Mutating a minibinder against the repressor YtrA

The target is the HTH-type transcriptional repressor YtrA from Verrucomicrobia bacterium ADurb.Bin122, or possibly one domain of it: MPPLLSIDLHNGVPAYRQIMDQIKLQIATGLLPAGAELPSTRTLSAELALNPMTVSKAYGLLERDGILERRRGQTLTVRAVSDSEAQTGRTEPLRQHLAAAAALARQLDIPPAEALRIFKAALHEKPSA

The starting binder has 63 residues in three helices: DDDDDRRYRRYLRNNARQLLAILPEFTERQLEERLAIARDMFSPDEREEVLEVILEGYERNRR

The site centres on the target helix running from Arg17 to Thr29. One stretch is polar, with Arg17, Gln18, Asp21 and Gln22, while the next offers greasier surface at Leu25, Ile27, Ala28 and Thr29. The binder lays its first helix along this face, meets the far end with its second, and reaches the target's Arg17 and Leu25 with its third. Every structure here is computed, and every effect on binding comes from how a structure prediction model rates the interface, with nothing measured. Each trial mutates the running best, initially the starting binder, and is compared with it.

1. What does F42I do in the loop after the binder's second helix? Predicted binding is weaker. Phe42 rests against the target's Lys24 and Leu25, whereas with isoleucine the binder cannot be placed with confidence. Both side chains are hydrophobic, so the likely difference is shape: a flat ring can cover surface that a shorter, branched chain cannot. Phe42 stays.

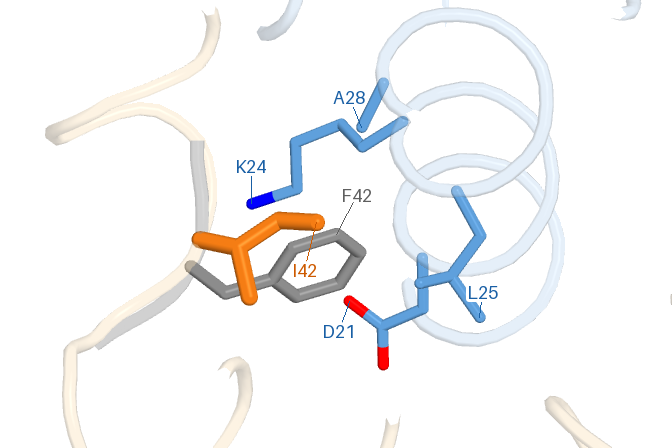
F42I beside the target's Asp21, Lys24, Leu25 and Ala28, with the old side chain gray, the new one orange and target residues blue. Dashes in these pictures mark polar contacts in a single prediction; only those that persist from model to model count as bonds in the text.

2. How does the binder fare with R34M in its second helix? It is predicted to bind better. Arg34 lies against the target's Ala28 and Thr29 and hydrogen bonds to the Thr29 backbone. Methionine gives up the bond but keeps both packing contacts. Elsewhere, the binder's Leu19 gains the target's Leu31, while its Leu20 leaves Thr29. An uncharged, flexible chain may suit this largely nonpolar patch better, and Met34 enters the running best.

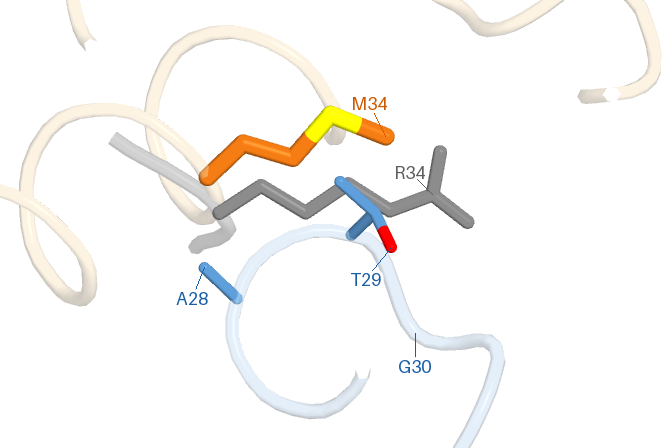
R34M with the target's Ala28, Thr29 and Gly30.

3. What follows from adding one carbon with V50L in the third helix? Predicted binding is much weaker. Val50 touches the target's Leu25, and the leucine version has no reliable pose. The space here may be too tight for a longer side chain, although without a pose that remains a guess. Valine is retained.

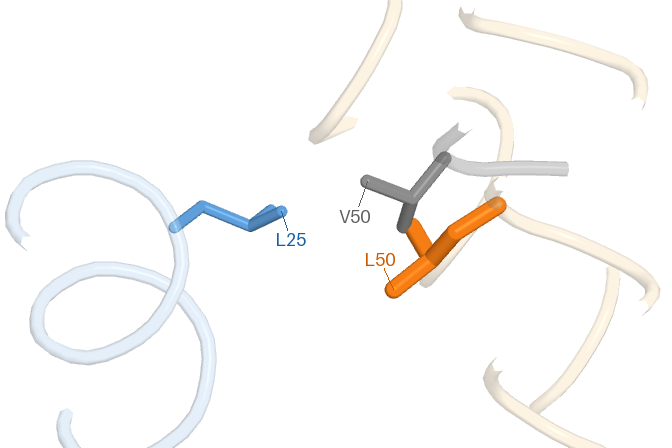
V50L next to the target's Leu25.

4. What about I37R, which puts a charge on the second helix? This design is superior by the score. Ile37 simply leans on the target's Ala28. Arginine keeps that contact and adds hydrogen bonds to the backbone of the target's Ile27 and Ala28. Near the end of a helix, backbone carbonyls often lack partners, and a long side chain tipped with hydrogen bond donors is well suited to them, which plausibly explains the gain. Arg37 is carried forward.

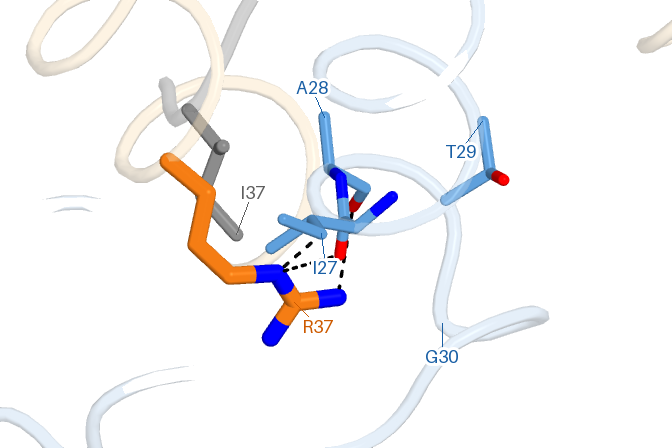
I37R with the target's Ile27, Ala28, Thr29 and Gly30.

5. Does R7Q, early in the first helix, make a difference? Predicted binding is about the same. Arg7 sits against Gly12 in a target loop, while glutamine only grazes that loop at Asn11, Gly12 and Val13. Neither the charge nor this peripheral contact seems to count for much, and the running best keeps Arg7.

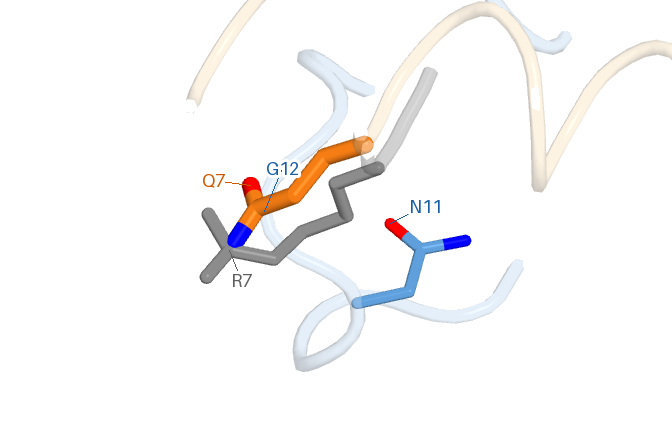
R7Q near the target's Asn11 and Gly12.

6. What happens when R7D, N15H and M34V arrive together? The binder is predicted to bind worse. Asp7 trades arginine's contact with the target's Gly12 for a faint brush with that loop. His15 meets the target's Gln22 as asparagine does, and Val34 touches Ala28 as well as Thr29, methionine's only partner at this stage. The binder's Phe26 and Phe42 pick up the target's Thr29 and Asp21, respectively, but its Ala16 and Val50 both lose Leu25. Uncovering that leucine may be the cost, though no single mutation can be blamed. All three are dropped.

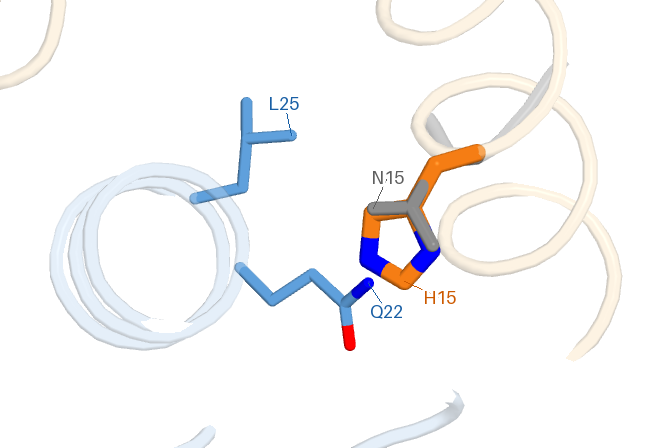
N15H beside the target's Gln22 and Leu25.

7. How does the combination of L12Y, L23V and M41F turn out? It is far inferior by the score. Tyr12 adds the target's Leu25 to an existing contact with Asp21, while Val23 keeps the target's Leu31 but loses Thr29. Met41 nestles among the target's Lys24, Ile27, Ala28 and Ile67, its backbone hydrogen bonded to Lys24. Phenylalanine retains only Ile27 and reaches toward Arg79 and Val81 instead. The whole binder shifts, pulling its Phe42 and Val50 off Leu25, and new contacts such as a salt bridge from its Arg39 to the target's Glu85 do not compensate. The ring may fit methionine's niche poorly, but the three mutations cannot be separated. None is kept.

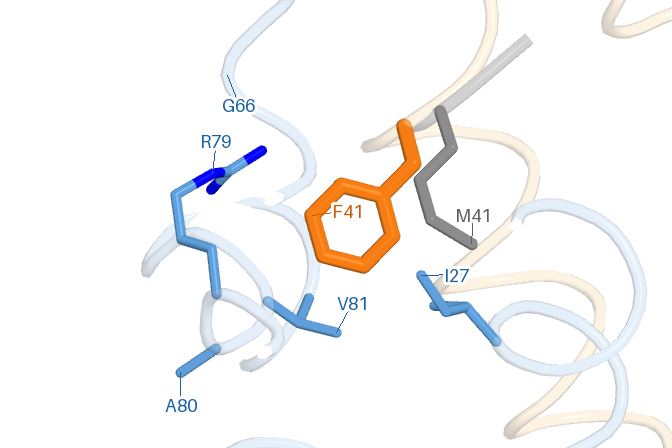
M41F with the target's Ile27, Gly66, Arg79, Ala80 and Val81, the old binder laid onto the new pose.

8. What is the effect of Y11I in the first helix? The prediction hardly moves. Tyr11 lies on the target's Val13 and Gln18 and hydrogen bonds to Gln22. Isoleucine touches only the target's Asn11 and Val13, and the binder's Arg7 slips off Gly12. A hydrogen bond between exposed polar groups competes with water, which may be why this one is dispensable. Tyr11 remains.

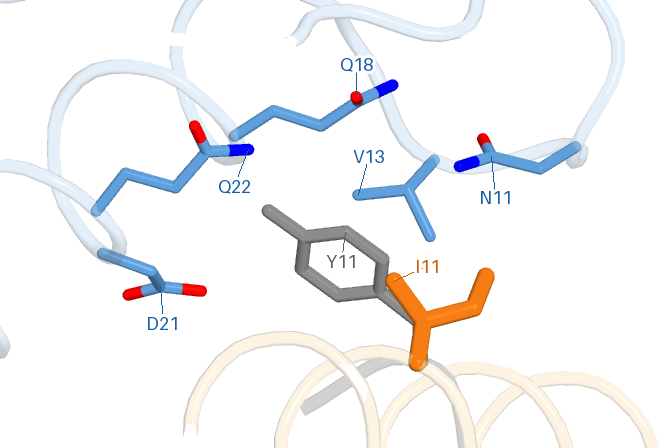
Y11I among the target's Asn11, Val13, Gln18, Asp21 and Gln22.

9. What do D40V, M41L and L55R do as a group? Predicted binding is stronger. Asp40 has no lasting partner, whereas valine packs against the target's Val81 and Glu85. Leu41 preserves methionine's contacts with the target's Lys24, Ile27, Ala28 and Ile67, including the backbone hydrogen bond. Position 55, in the third helix, stays off the target, and the binder's Arg39 gains the target's Gly89. Replacing an acid near Glu85 with a small hydrophobic group is an attractive explanation, but no variant isolates it. All three pass into the running best.

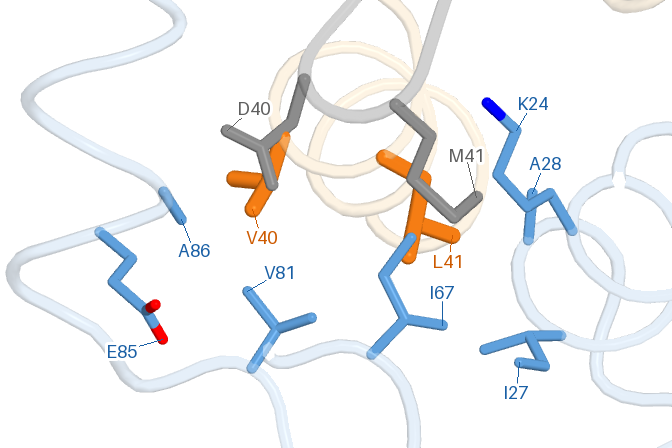
M41L and D40V with the target's Lys24, Ile27, Ala28, Ile67, Val81, Glu85 and Ala86.

10. Where do D2S, A21L and P24G leave the binder? It is predicted to bind about as well as before. The first two sit in its first helix and the third in the following loop, and none holds a contact with the target before or after. The binder's Asn15 gains a hydrogen bond to the target's Gln22 and its Leu23 loses Thr29, with no evident net effect. The running best stands.

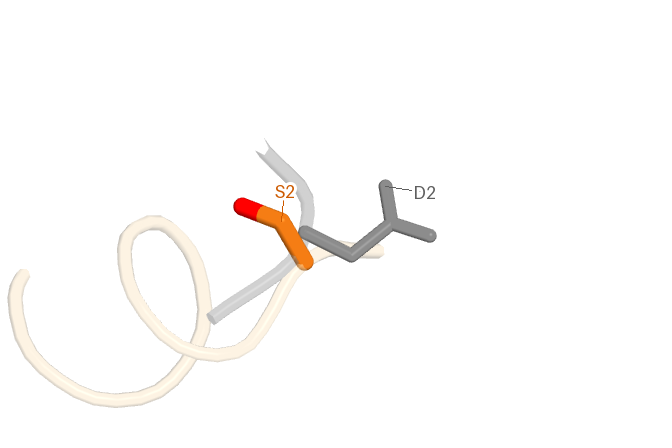
D2S, with no target residue close enough to draw.

11. What does a hydroxyl on the loop's ring, F42Y, bring? The two designs are about level by the score. Phenylalanine packs against the target's Lys24 and Leu25. Tyrosine keeps the Lys24 contact and hydrogen bonds to Asp21 and to the backbone of Asp21 and Leu25. The binder's Tyr11 and Asn15 also engage Asp21, but its Tyr8 lets go of that residue and its Glu46 loses a salt bridge to the target's Arg17. Polar partners seem merely to be exchanged while a ring stays in place. Phe42 is kept.

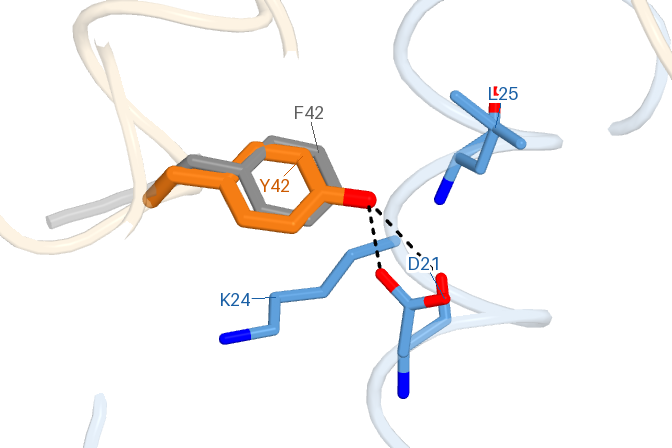
F42Y beside the target's Asp21, Lys24 and Leu25.

12. Does adding a negative charge to the first helix with N14E matter? Predicted binding is essentially unchanged. Neither asparagine nor glutamate makes steady contact with the target, so the new charge presumably just meets solvent. The mutation is not adopted.

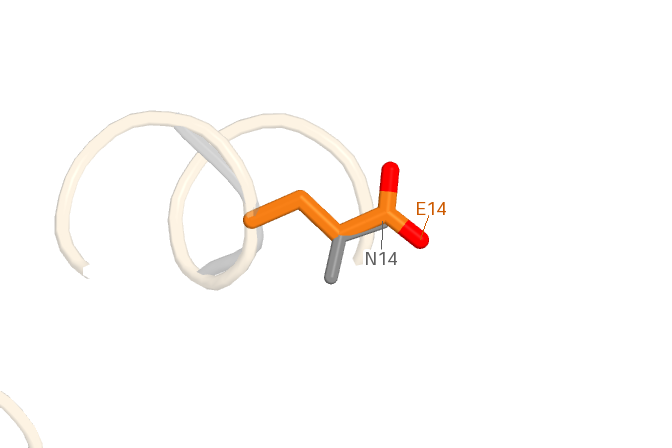
N14E, with no target residue near enough to be shown.

13. How does the loop before the third helix respond to S43P? The design rates about the same. Ser43 has no regular partner, and proline only skims the target's Lys24, while the binder's Glu46 loses its salt bridge to that lysine. The loop appears to accept a more rigid residue, and that ion pair seems expendable. Serine stays.

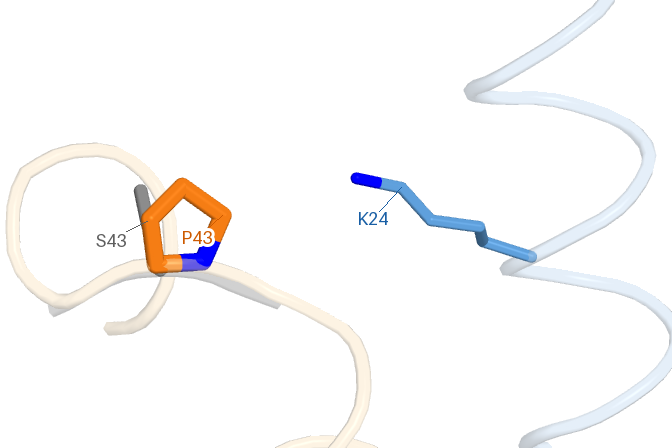
S43P near the target's Lys24.

14. What comes of A38V, a little more bulk in the second helix? Predicted binding holds roughly steady. Alanine and valine each make only glancing contact with the target's Ala28, and with valine present the binder's Met34 loses its contact there. The added bulk finds no useful new surface, so Ala38 remains.

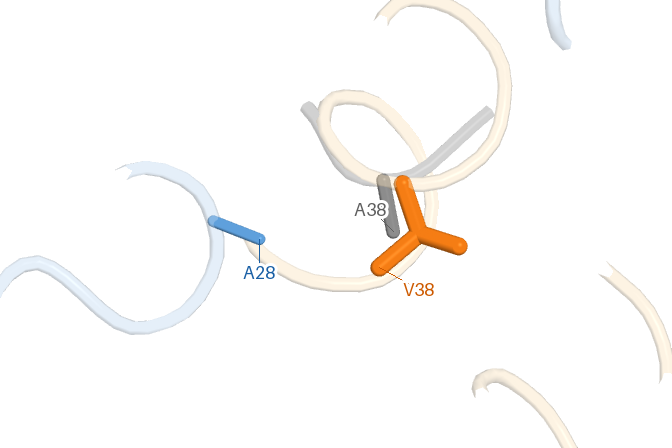
A38V next to the target's Ala28.

15. What if the second helix takes R37N, R39H and L41A at once? The binder is predicted to bind far worse. Asn37 still touches the target's Ala28 but lacks arginine's hydrogen bonds to the Ile27 and Ala28 backbone. His39 keeps the target's Gly89 and adds Glu92. Ala41 retains only packing with the target's Lys24, giving up Ile27, Ala28, Ile67 and the backbone hydrogen bond, and the binder's Asn15 leaves Gln22. The shorter side chains at 37 and 41 probably strip away much of this helix's grip, though their shares are unknown. The set is discarded.

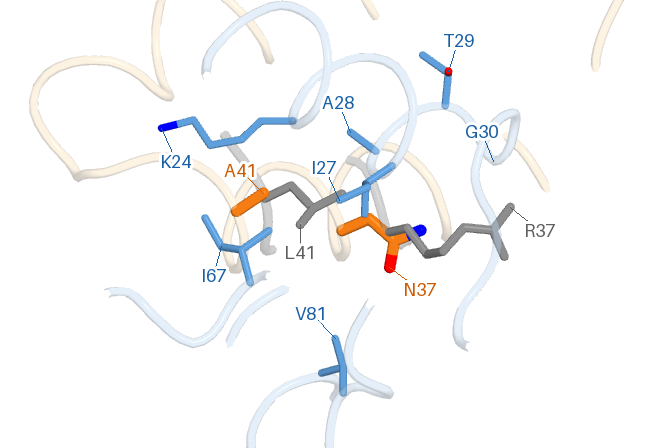
R37N and L41A with the target's Lys24, Ile27, Ala28, Thr29, Gly30, Ile67 and Val81.

16. What does D5E do near the binder's amino terminus? There is no real change in predicted binding. The mutation lengthens an acidic side chain by one carbon, and neither version settles against the target. The running best keeps aspartate.

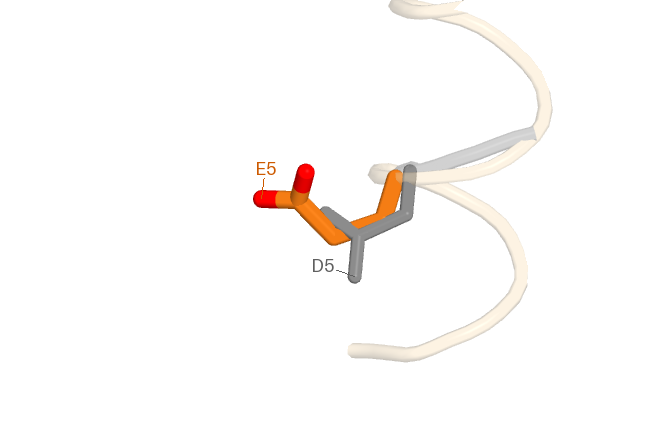
D5E, with no target residue in drawing range.

17. How does a small polar residue do in the loop, with F42N? It is inferior by the score. Phenylalanine covers the target's Lys24 and Leu25, but asparagine scarcely reaches Lys24. The binder's Val50 also loses Leu25, while its Tyr11 gains Asp21. With isoleucine also predicted to bind worse and tyrosine about equally, the simplest inference is that this position needs an aromatic ring. Phe42 stays.

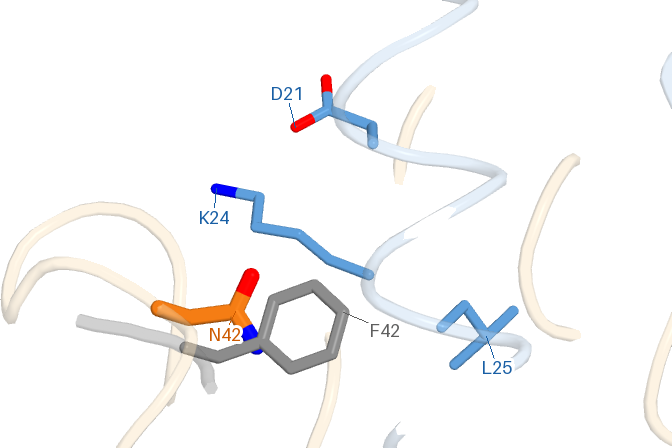
F42N beside the target's Asp21, Lys24 and Leu25.

18. What does R7H change in the first helix? The binder is predicted to bind much as before. Histidine replaces arginine's contact with the target's Gly12 with a hydrogen bond to the backbone of Asn11. As with glutamine, a different way of meeting this loop makes little difference, suggesting a tolerant edge of the interface. Arg7 is retained.

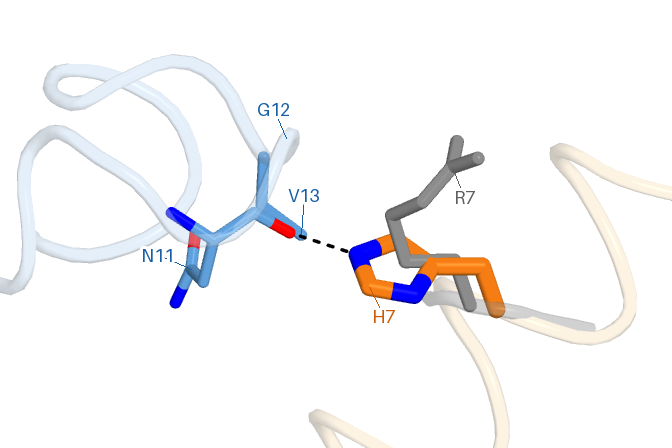
R7H near the target's Asn11, Gly12 and Val13.

19. Does G57A in the third helix alter the prediction? The result is close to a tie. Alanine generally favors a helix more than glycine does, but neither has a steady target contact here, and any benefit to the fold does not register at the interface. The mutation is left out.

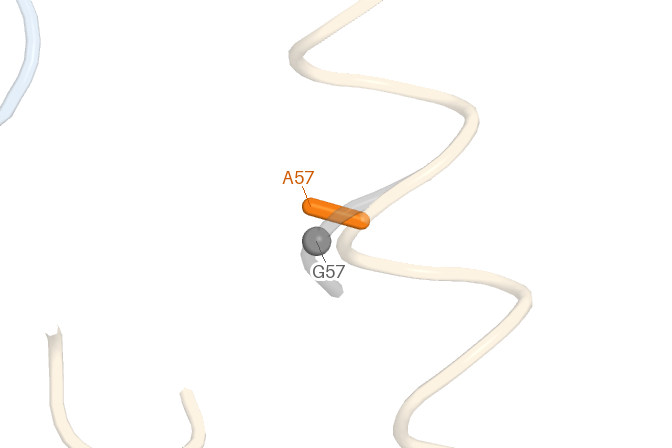
G57A, with no target residue close enough to appear.

The best design overall comes from trial 9 and carries R34M, I37R, D40V, M41L and L55R. It has a confidently modelled interface and is predicted to bind far better than the starting binder. Its sequence is: DDDDDRRYRRYLRNNARQLLAILPEFTERQLEEMLARARVLFSPDEREEVLEVIREGYERNRR

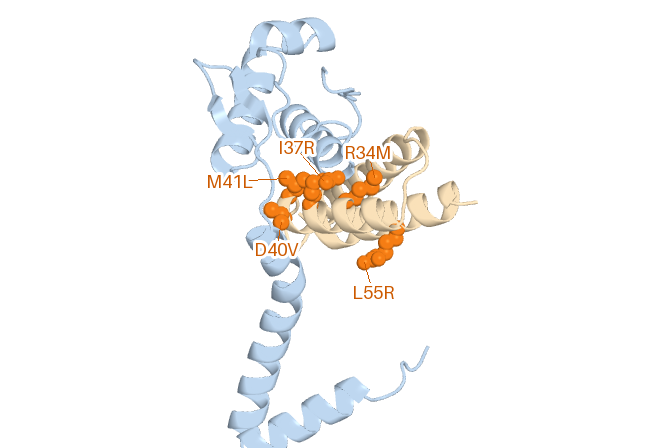
The whole final complex, with the target pale blue, the binder pale orange and side chains that differ from the start as orange spheres.

What, then, does this target want? The predictions favor a binder whose second helix and following loop grip the target from Lys24 to Thr29. Binder position 34 does better with methionine than arginine against Ala28 and Thr29, while position 37 does better with arginine, which can hydrogen bond to the target's backbone. Position 41 suits leucine or methionine, reaching among Lys24, Ile27, Ala28 and Ile67. Valine at 40 extends the interface to the target's Val81 and Glu85, although its benefit is seen only alongside other mutations. Position 42 calls for an aromatic ring, and position 50 for valine rather than leucine beside the target's Leu25.

The binder's first helix covers the polar stretch, where the predictions tolerate substitutions at positions 7 and 11, and mutations confined to residues away from the target change little. What they disfavor is removing the ring at 42, enlarging 50 to leucine, and combinations that put phenylalanine or alanine at 41 or shorten Arg37. They also favor keeping the target's Leu25 covered, since several of the designs predicted to bind worse lose contact with it.